# A nanobody against the strands of YqfC

The surface that this nanobody covered on YqfC, a sporulation protein from Clostridia, was formed by two stretches of strand and their adjoining loop residues. It mixed isoleucines and a tyrosine with several arginines and accessible backbone.

Target sequence: MNLNQHSKNVQQKIAHYLDIPKEIILDLPKITLIGDIQLYIENHRGIIEYTSEKIRIAIAIGELEIGGEKLVIRNITREEMYLDGHIKSVQFNR

Starting nanobody (VHH, 113 residues): QVQLVESGGGLVQPGRSLRLSCAASGYTLSDQYVAWYRQAPGKQRELVASILDEDLKNYADSVKGRFTISRDNGKNTVYLQMNSLKPEDTAVYYCNVPVGGYWGQGTQVTVSS

Predicted complex (target, then binder):
Amino acid sequence: MNLNQHSKNVQQKIAHYLDIPKEIILDLPKITLIGDIQLYIENHRGIIEYTSEKIRIAIAIGELEIGGEKLVIRNITREEMYLDGHIKSVQFNR
Amino acid sequence: QVQLVESGGGLVQPGRSLRLSCAASGYTLSDQYVAWYRQAPGKQRELVASILDEDLKNYADSVKGRFTISRDNGKNTVYLQMNSLKPEDTAVYYCNVPVGGYWGQGTQVTVSS
Repeated sequence: MNLNQHSKNVQQKIAHYLDIPKEIILDLPKITLIGDIQLYIENHRGIIEYTSEKIRIAIAIGELEIGGEKLVIRNITREEMYLDGHIKSVQFNR
Repeated sequence: QVQLVESGGGLVQPGRSLRLSCAASGYTLSDQYVAWYRQAPGKQRELVASILDEDLKNYADSVKGRFTISRDNGKNTVYLQMNSLKPEDTAVYYCNVPVGGYWGQGTQVTVSS
């Protein structure tokens, strides 16, 4: 089972327990922080802005803004994005 | 040795079109996220458009509906079709591959009467 399939199974269980429509929770970005040094995101919609101090990422519910220093995108695929650096803020903008 | 080479810039009148090309050598673009940035004098560099594939493209609000990003993997090239150009689009346009941090030298686009 790949990571995307495992994540979708967990999201479906959460939606059931919280009485949230499954379609909404499965389309949401999943964001994983490893401390303040690494960020991993699933269900992104691509990059809007990328500097060493700010990365803006399109998501289904708006934009994700990551502020920090020495920010570097290490990998981008259709479903996943991985970045590292000194992360100081993570903000959802609609 | 990786090189990104932009071309297609020039001086044009408002309302006209240009197509920018970003050709890569020493690097295969086919599965890579590629972006166009621009920088006007006295301003910070801003993302204009980006592409991973035909289903994952993004545009700055200021260019939506006027600019189209595309790729031709057979030519190892990414394009920016710029229609309905405005004086505000005047800038140096840069091709960028975020993974690896590769940048081209830029191509000047000037839109004026």

Numbering is sequential along each chain and follows no antibody scheme. The site ran from the target's His44 to Tyr50 and from Ile73 to Arg78, with Arg56 and Ala58 also belonging to it. All three of the binder's CDR loops met the target, as did its framework residues Tyr37 and Leu47.

Structures and outcomes alike were computed rather than measured, each effect resting on a model's assessment of the predicted interface. Every design made one substitution in the baseline, meaning the best sequence up to that point.

## CDR2 and the target's Arg78

Leu56Ile altered a CDR2 leucine that lay against the target's Arg45 and Arg78. The predicted effect on binding was neutral, and the baseline stayed as it was. Isoleucine kept Arg45 but lost Arg78. Elsewhere, the binder's Asn58 picked up the target's Ile47, while the binder's Leu47 left the target's Ile48. A side chain of the same size with different branching apparently just traded contacts.

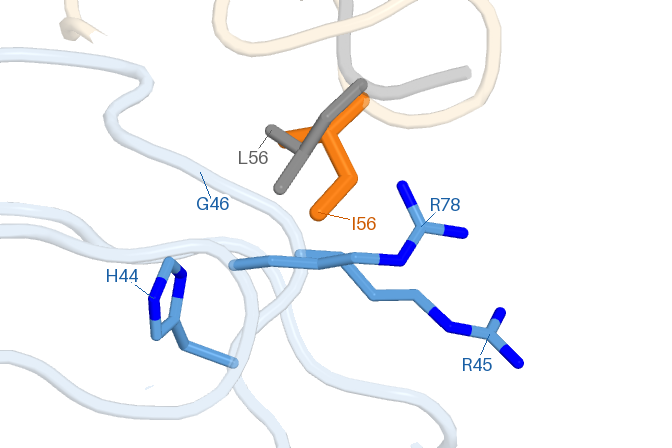
Leu56Ile beside the target's His44, Arg45, Gly46 and Arg78, with the old side chain in gray, the new one in orange and target residues in blue. The close-ups each come from a single predicted structure, whose polar contacts are dashed; a bond that most other predictions lack is treated as absent in the text.

Asp53Asn replaced the CDR2 aspartate that formed a salt bridge with the target's Arg78. This mutant was expected to bind less avidly than the baseline and was set aside. It could not be placed reliably on the target. Asparagine has nearly the shape of aspartate without the charge, so the negative charge was probably what mattered.

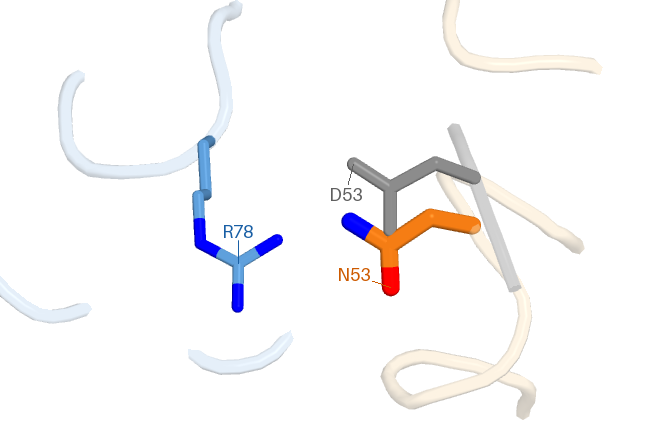
Asp53Asn with the target's Arg78.

Asp53Arg put a long, positive side chain in place of the same salt-bridging aspartate. Relative to the baseline, it made the nanobody a poorer predicted binder and was dropped. No dependable binding geometry emerged. The substitution removed the partner of the target's Arg78 and presumably brought two like charges together.

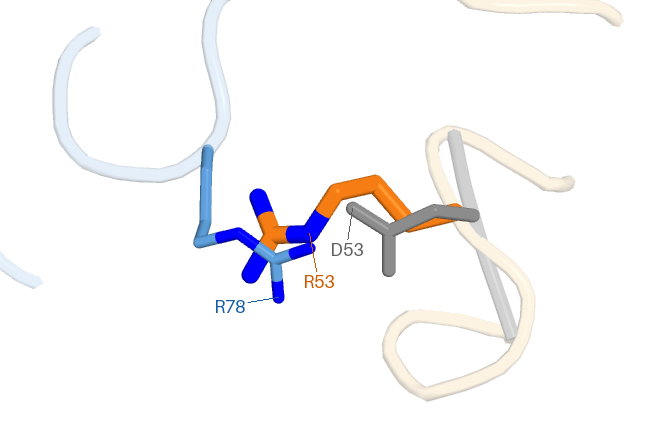
Asp53Arg laid onto the earlier design's pose, with the target's Arg78.

Asp55Gly removed another acidic side chain from CDR2, one that only grazed the target's Arg78. The sequence was predicted to bind with essentially unchanged tightness, and Asp55 remained. Glycine made the same marginal contact. Being close to the arginine thus seemed insufficient to make an aspartate important, since this one, unlike Asp53, had formed no salt bridge.

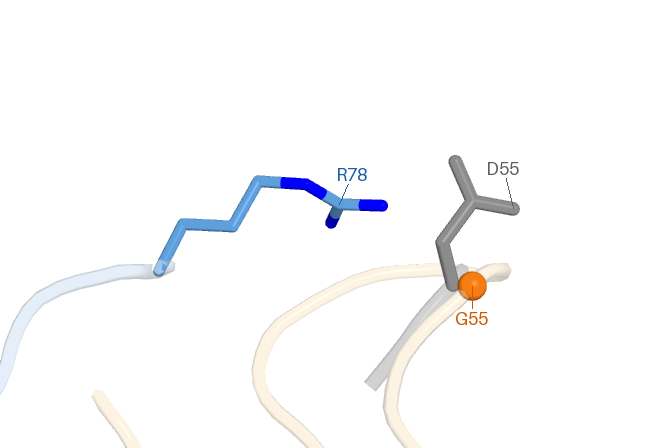
Asp55Gly with the target's Arg78.

Leu52Gly took away a CDR2 side chain that rested against the target's Arg78. With glycine in place, the target was predicted to be engaged worse than by the baseline, so leucine stayed. The modelled complex became uncertain. An arginine offers a hydrocarbon stem as well as a charged tip, and leucine may have supplied a nonpolar surface for that stem.

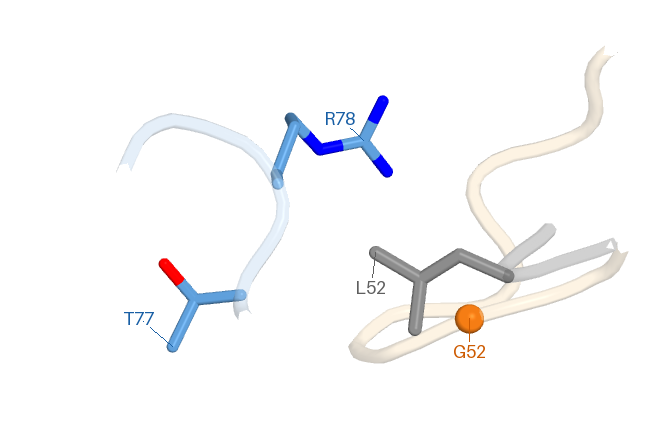
Leu52Gly with the target's Thr77 and Arg78.

## Contacts across the three loops

Gly100Pro changed a CDR3 glycine that had no consistent contact with the target. Compared with the baseline, the variant was predicted to bind tighter, and it became the new baseline. Proline made no lasting contact either, but the binder's neighboring Val99, already against the target's Arg74 and Asn75, now also reached Ile73 and Ile76. Proline restricts the backbone far more than glycine does, and it may have held the loop in a shape that presented Val99 well.

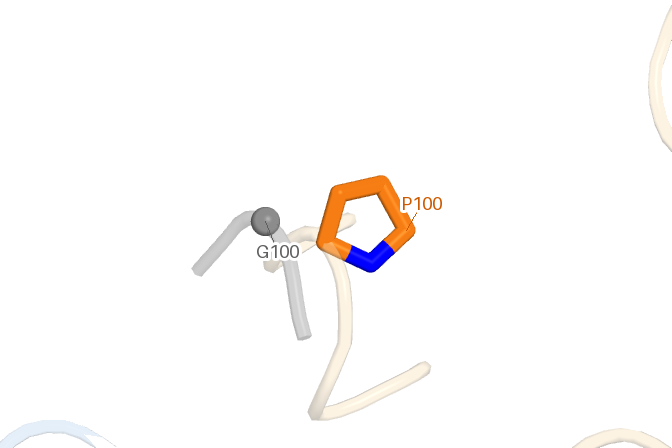
Gly100Pro, with no target residue close enough to be drawn.

Tyr33Ile exchanged the CDR1 tyrosine that covered the target's Gly46, Ile47 and Ile76 and hydrogen-bonded to the backbone of Ile47. The computed effect on binding was strongly detrimental, and tyrosine was retained. The variant found no trustworthy position on the target. Isoleucine is hydrophobic but lacks both a broad ring and a side-chain hydrogen-bond donor, which suggested that nonpolar character alone was not enough here.

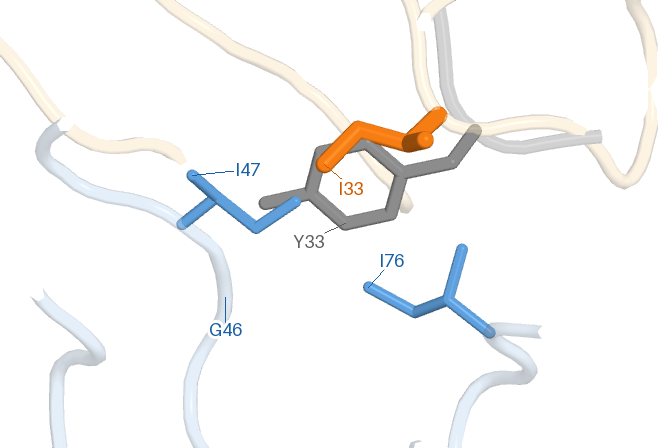
Tyr33Ile with the target's Gly46, Ile47 and Ile76.

Asp53Lys returned to the CDR2 aspartate, which in this baseline both leaned on the target's Arg78 and formed the salt bridge with it. The mutant was expected to bind much less avidly and was discarded. Again the complex could not be modelled with confidence. Together with asparagine and arginine, lysine pointed to a need for negative charge opposite Arg78.

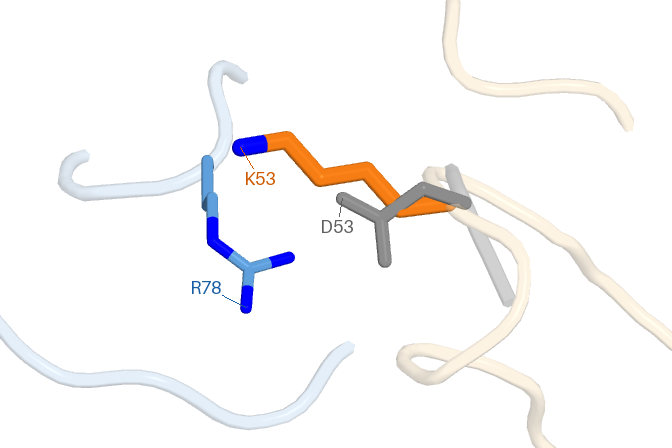
Asp53Lys laid onto the earlier design's pose, with the target's Arg78.

Pro98Ile replaced a CDR3 proline that sat against the target's Tyr50. It made the nanobody a far better predicted binder than the baseline and was carried forward with Pro100. Isoleucine kept Tyr50 and added the target's Ile47, while the binder's Asn58 gained contacts with the target's Ile47 and Ile48. The branched hydrocarbon probably filled this hydrophobic patch more completely than proline's compact ring, though a freer backbone could also have contributed.

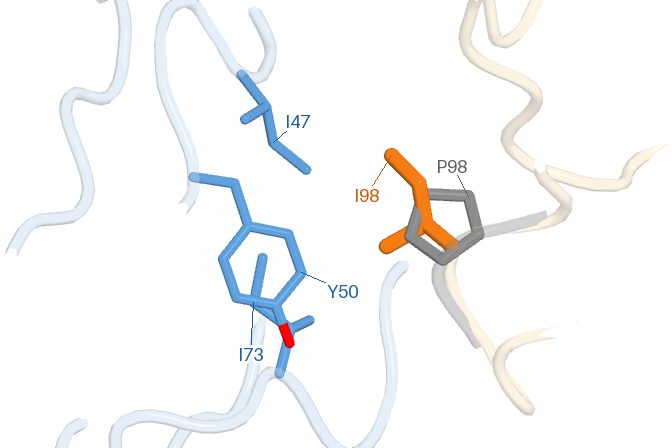
Pro98Ile with the target's Ile47, Tyr50 and Ile73.

## CDR2 and the stretch from His44 to Ile47

Leu56Met revisited the CDR2 leucine that contacted the target's Arg45 and Arg78. The sequence containing it was predicted to bind more tightly, and Met56 joined Ile98 and Pro100 in the baseline. Methionine gave up Arg78 and lay along the target's His44, Arg45 and Gly46. Isoleucine had also lost Arg78 but had gained nothing along the strand, so the advantage plausibly came from methionine's longer, unbranched and flexible chain.

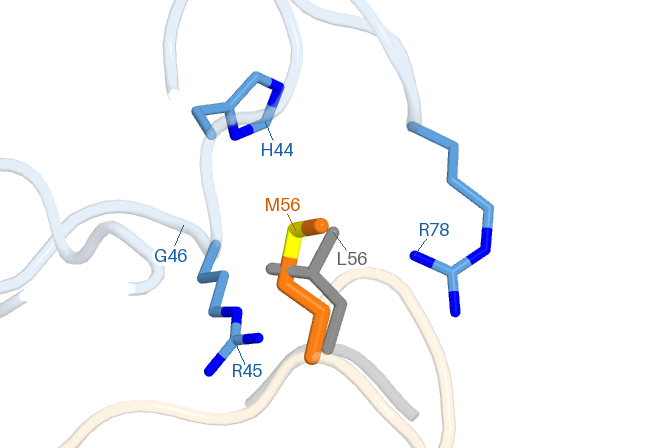
Leu56Met with the target's His44, Arg45, Gly46 and Arg78.

Glu54Asp shortened an acidic CDR2 residue that made no persistent contact with the target. With it in place, the target was predicted to be engaged about as well as by the baseline, and Glu54 was kept. Aspartate also stayed clear of the target. Preserving the charge at a position outside the interface presumably left little to change.

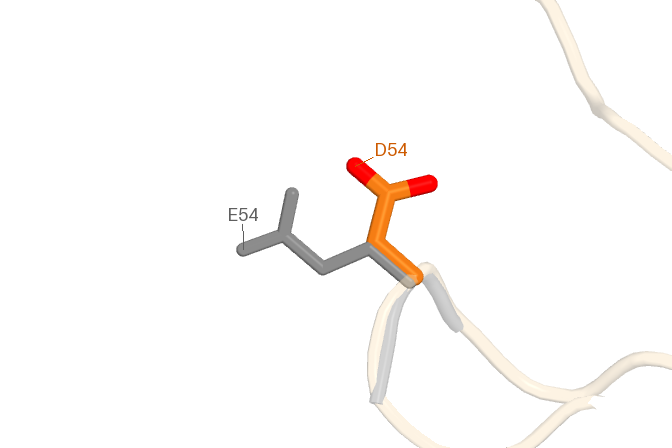
Glu54Asp, with no target residue near enough to be shown.

Ser50Glu enlarged and charged the CDR2 serine that hydrogen-bonded to the backbone of the target's Ile47. Against the baseline, the variant was predicted to bind far more weakly, and it was rejected. Glutamate still made a hydrogen bond to that backbone and pressed against the target's Gly46 and Ile47. However, the binder's Tyr33 lost both of those residues, including its own hydrogen bond, and shifted to the side and backbone of the target's Thr77. The binder's Val99 gained the target's Ile76. The likely trouble was a bulky, charged group crowding a tight space, a cost that the added contacts did not offset.

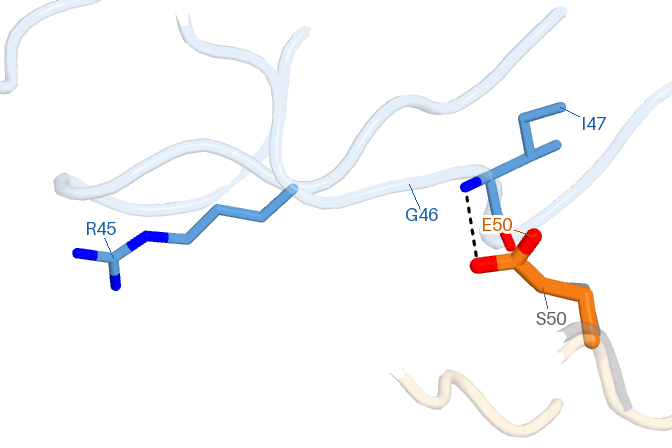
Ser50Glu with the target's Arg45, Gly46 and Ile47.

Ser50Arg placed the opposite charge where that serine met the backbone of the target's Ile47. Its predicted effect on binding was severely detrimental, so serine remained. The model gave no credible placement for this variant. Since long side chains of either charge fared badly, the position appeared to suit a small, neutral residue, although size and charge were not tested separately.

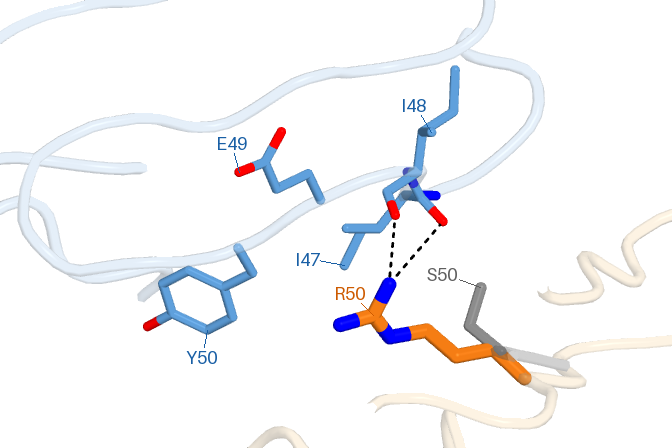
Ser50Arg with the target's Ile47, Ile48, Glu49 and Tyr50.

## Binder positions 33 and 52, near the target's Thr77

Tyr33Trp put a larger ring system in place of the CDR1 tyrosine that contacted the target's Gly46, Ile47 and Ile76 and bonded to the Ile47 backbone. The mutant was expected to bind about as avidly as the baseline and was not adopted. Tryptophan covered the target's His44, Gly46, Ile76 and Thr77, with its hydrogen bond going to the Thr77 backbone instead. The binder's Val99 gained the target's Ile76, but Met56 lost the target's His44 and Gly46. Another aromatic donor could apparently do tyrosine's job, with gains and losses roughly cancelling.

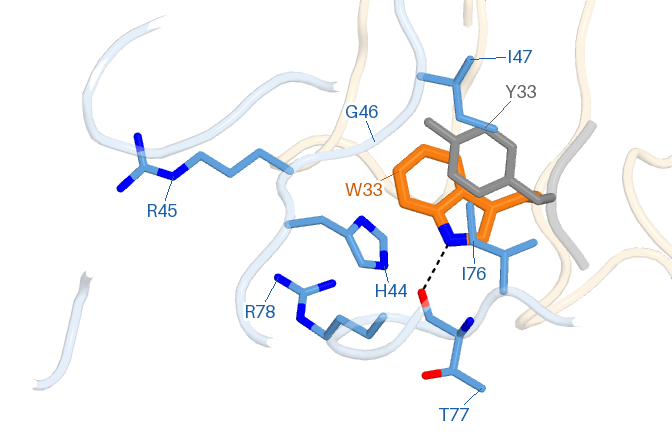
Tyr33Trp with the target's His44, Gly46, Ile47, Ile76 and Thr77.

Tyr33Arg swapped the same tyrosine, with its ring contacts and backbone hydrogen bond, for a flexible cation. This made the nanobody a much poorer predicted binder than the baseline, which was left unchanged. Its position on the target was unresolved. Arginine can donate hydrogen bonds, but it probably matched the nonpolar surface poorly and brought positive charge to a site already rich in arginine. Of the four residues seen here, only the two aromatics were tolerated.

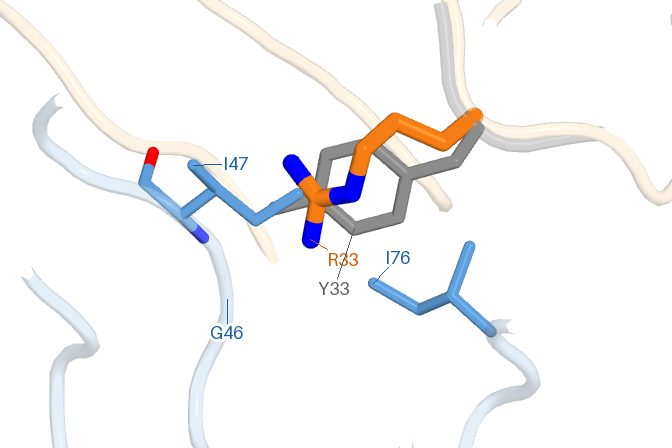
Tyr33Arg laid onto the earlier design's pose, with the target's Gly46, Ile47 and Ile76.

Leu52Phe enlarged the CDR2 leucine lying against the target's Arg78. The sequence was predicted to bind about as tightly as the baseline, and leucine was retained. Phenylalanine preserved the Arg78 contact. The binder's Tyr33 gained the target's His44 but lost Ile47 and its hydrogen bond there, while Met56 lost the target's His44 and Val99 gained its Ile76. Either large nonpolar side chain seemed able to support the arginine, and the surrounding shifts brought no net benefit.

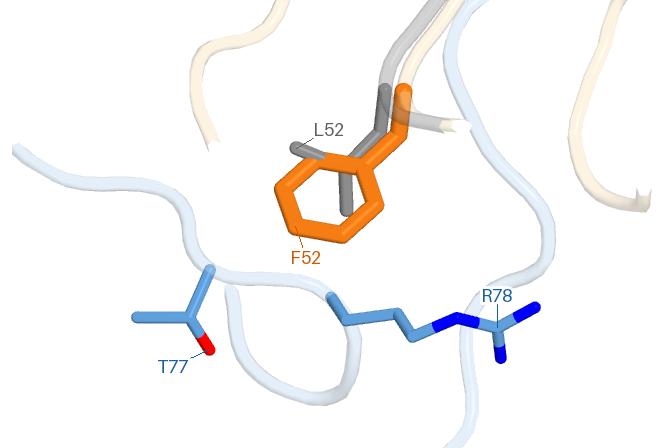
Leu52Phe with the target's Thr77 and Arg78.

Leu52Ala cut that leucine, the neighbor of the target's Arg78, back to a methyl group. With alanine in place, the target was predicted to be engaged worse than by the baseline, and the substitution was not kept. Alanine had no stable contact with the target. The binder's Asp53 settled against Arg78 and its Val99 reached the target's Ile76, evidently without making up the loss. Read with glycine and phenylalanine, this suggested that position 52 needed enough bulk to reach the arginine.

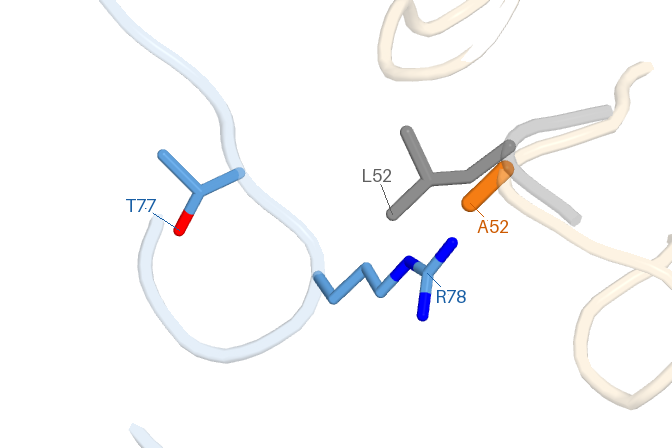
Leu52Ala with the target's Thr77 and Arg78.

## The resulting complex

The best design combined Leu56Met + Pro98Ile + Gly100Pro. It was predicted to bind far better than the starting nanobody, and its interface was modelled with confidence. In that model the binder's Ile98 touched the target's Ile73 as well as Ile47 and Tyr50, and its Asn58 lay along the target's Gly46 to Ile48 while hydrogen-bonding to the Arg45 backbone.

Final sequence: QVQLVESGGGLVQPGRSLRLSCAASGYTLSDQYVAWYRQAPGKQRELVASILDEDMKNYADSVKGRFTISRDNGKNTVYLQMNSLKPEDTAVYYCNVIVPGYWGQGTQVTVSS

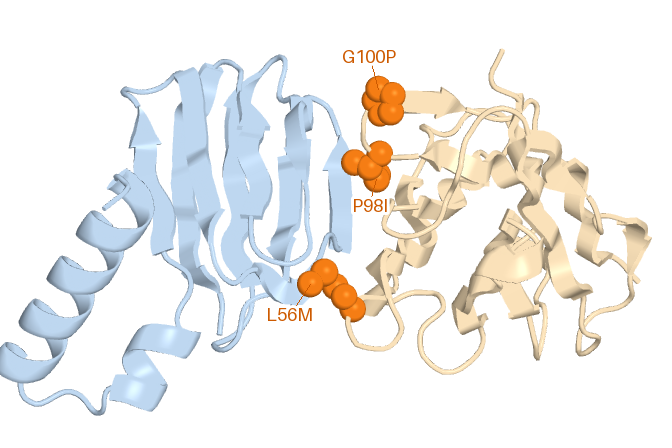
The whole final complex, with the target in pale blue, the binder in pale orange and the side chains that differ from the start as orange spheres.

## What this target wants from a binder

Over the target's Gly46 and Ile76, the predictions favored an aromatic residue at binder position 33 that could also hydrogen-bond to the backbone, either tyrosine or tryptophan. Beside it, they favored the small serine at position 50, bonded to the backbone of the target's Ile47. At the target's Arg78, they favored a pair of binder residues: aspartate at 53 for the salt bridge, and leucine or phenylalanine at 52 for nonpolar support.

The predicted gains came from isoleucine at binder position 98 on the target's Ile47 and Tyr50, methionine at 56 along the target's His44 to Gly46, and proline at 100, which seemed to act through loop shape. The binder's Asn58 and Val99 also carried contacts but were never varied, while positions 54 and 55 each tolerated the one substitution tried.

The predictions argued against neutralizing or reversing the charge at 53, shrinking 52, putting a long charged side chain at 50, or replacing the ring at 33 with isoleucine or arginine.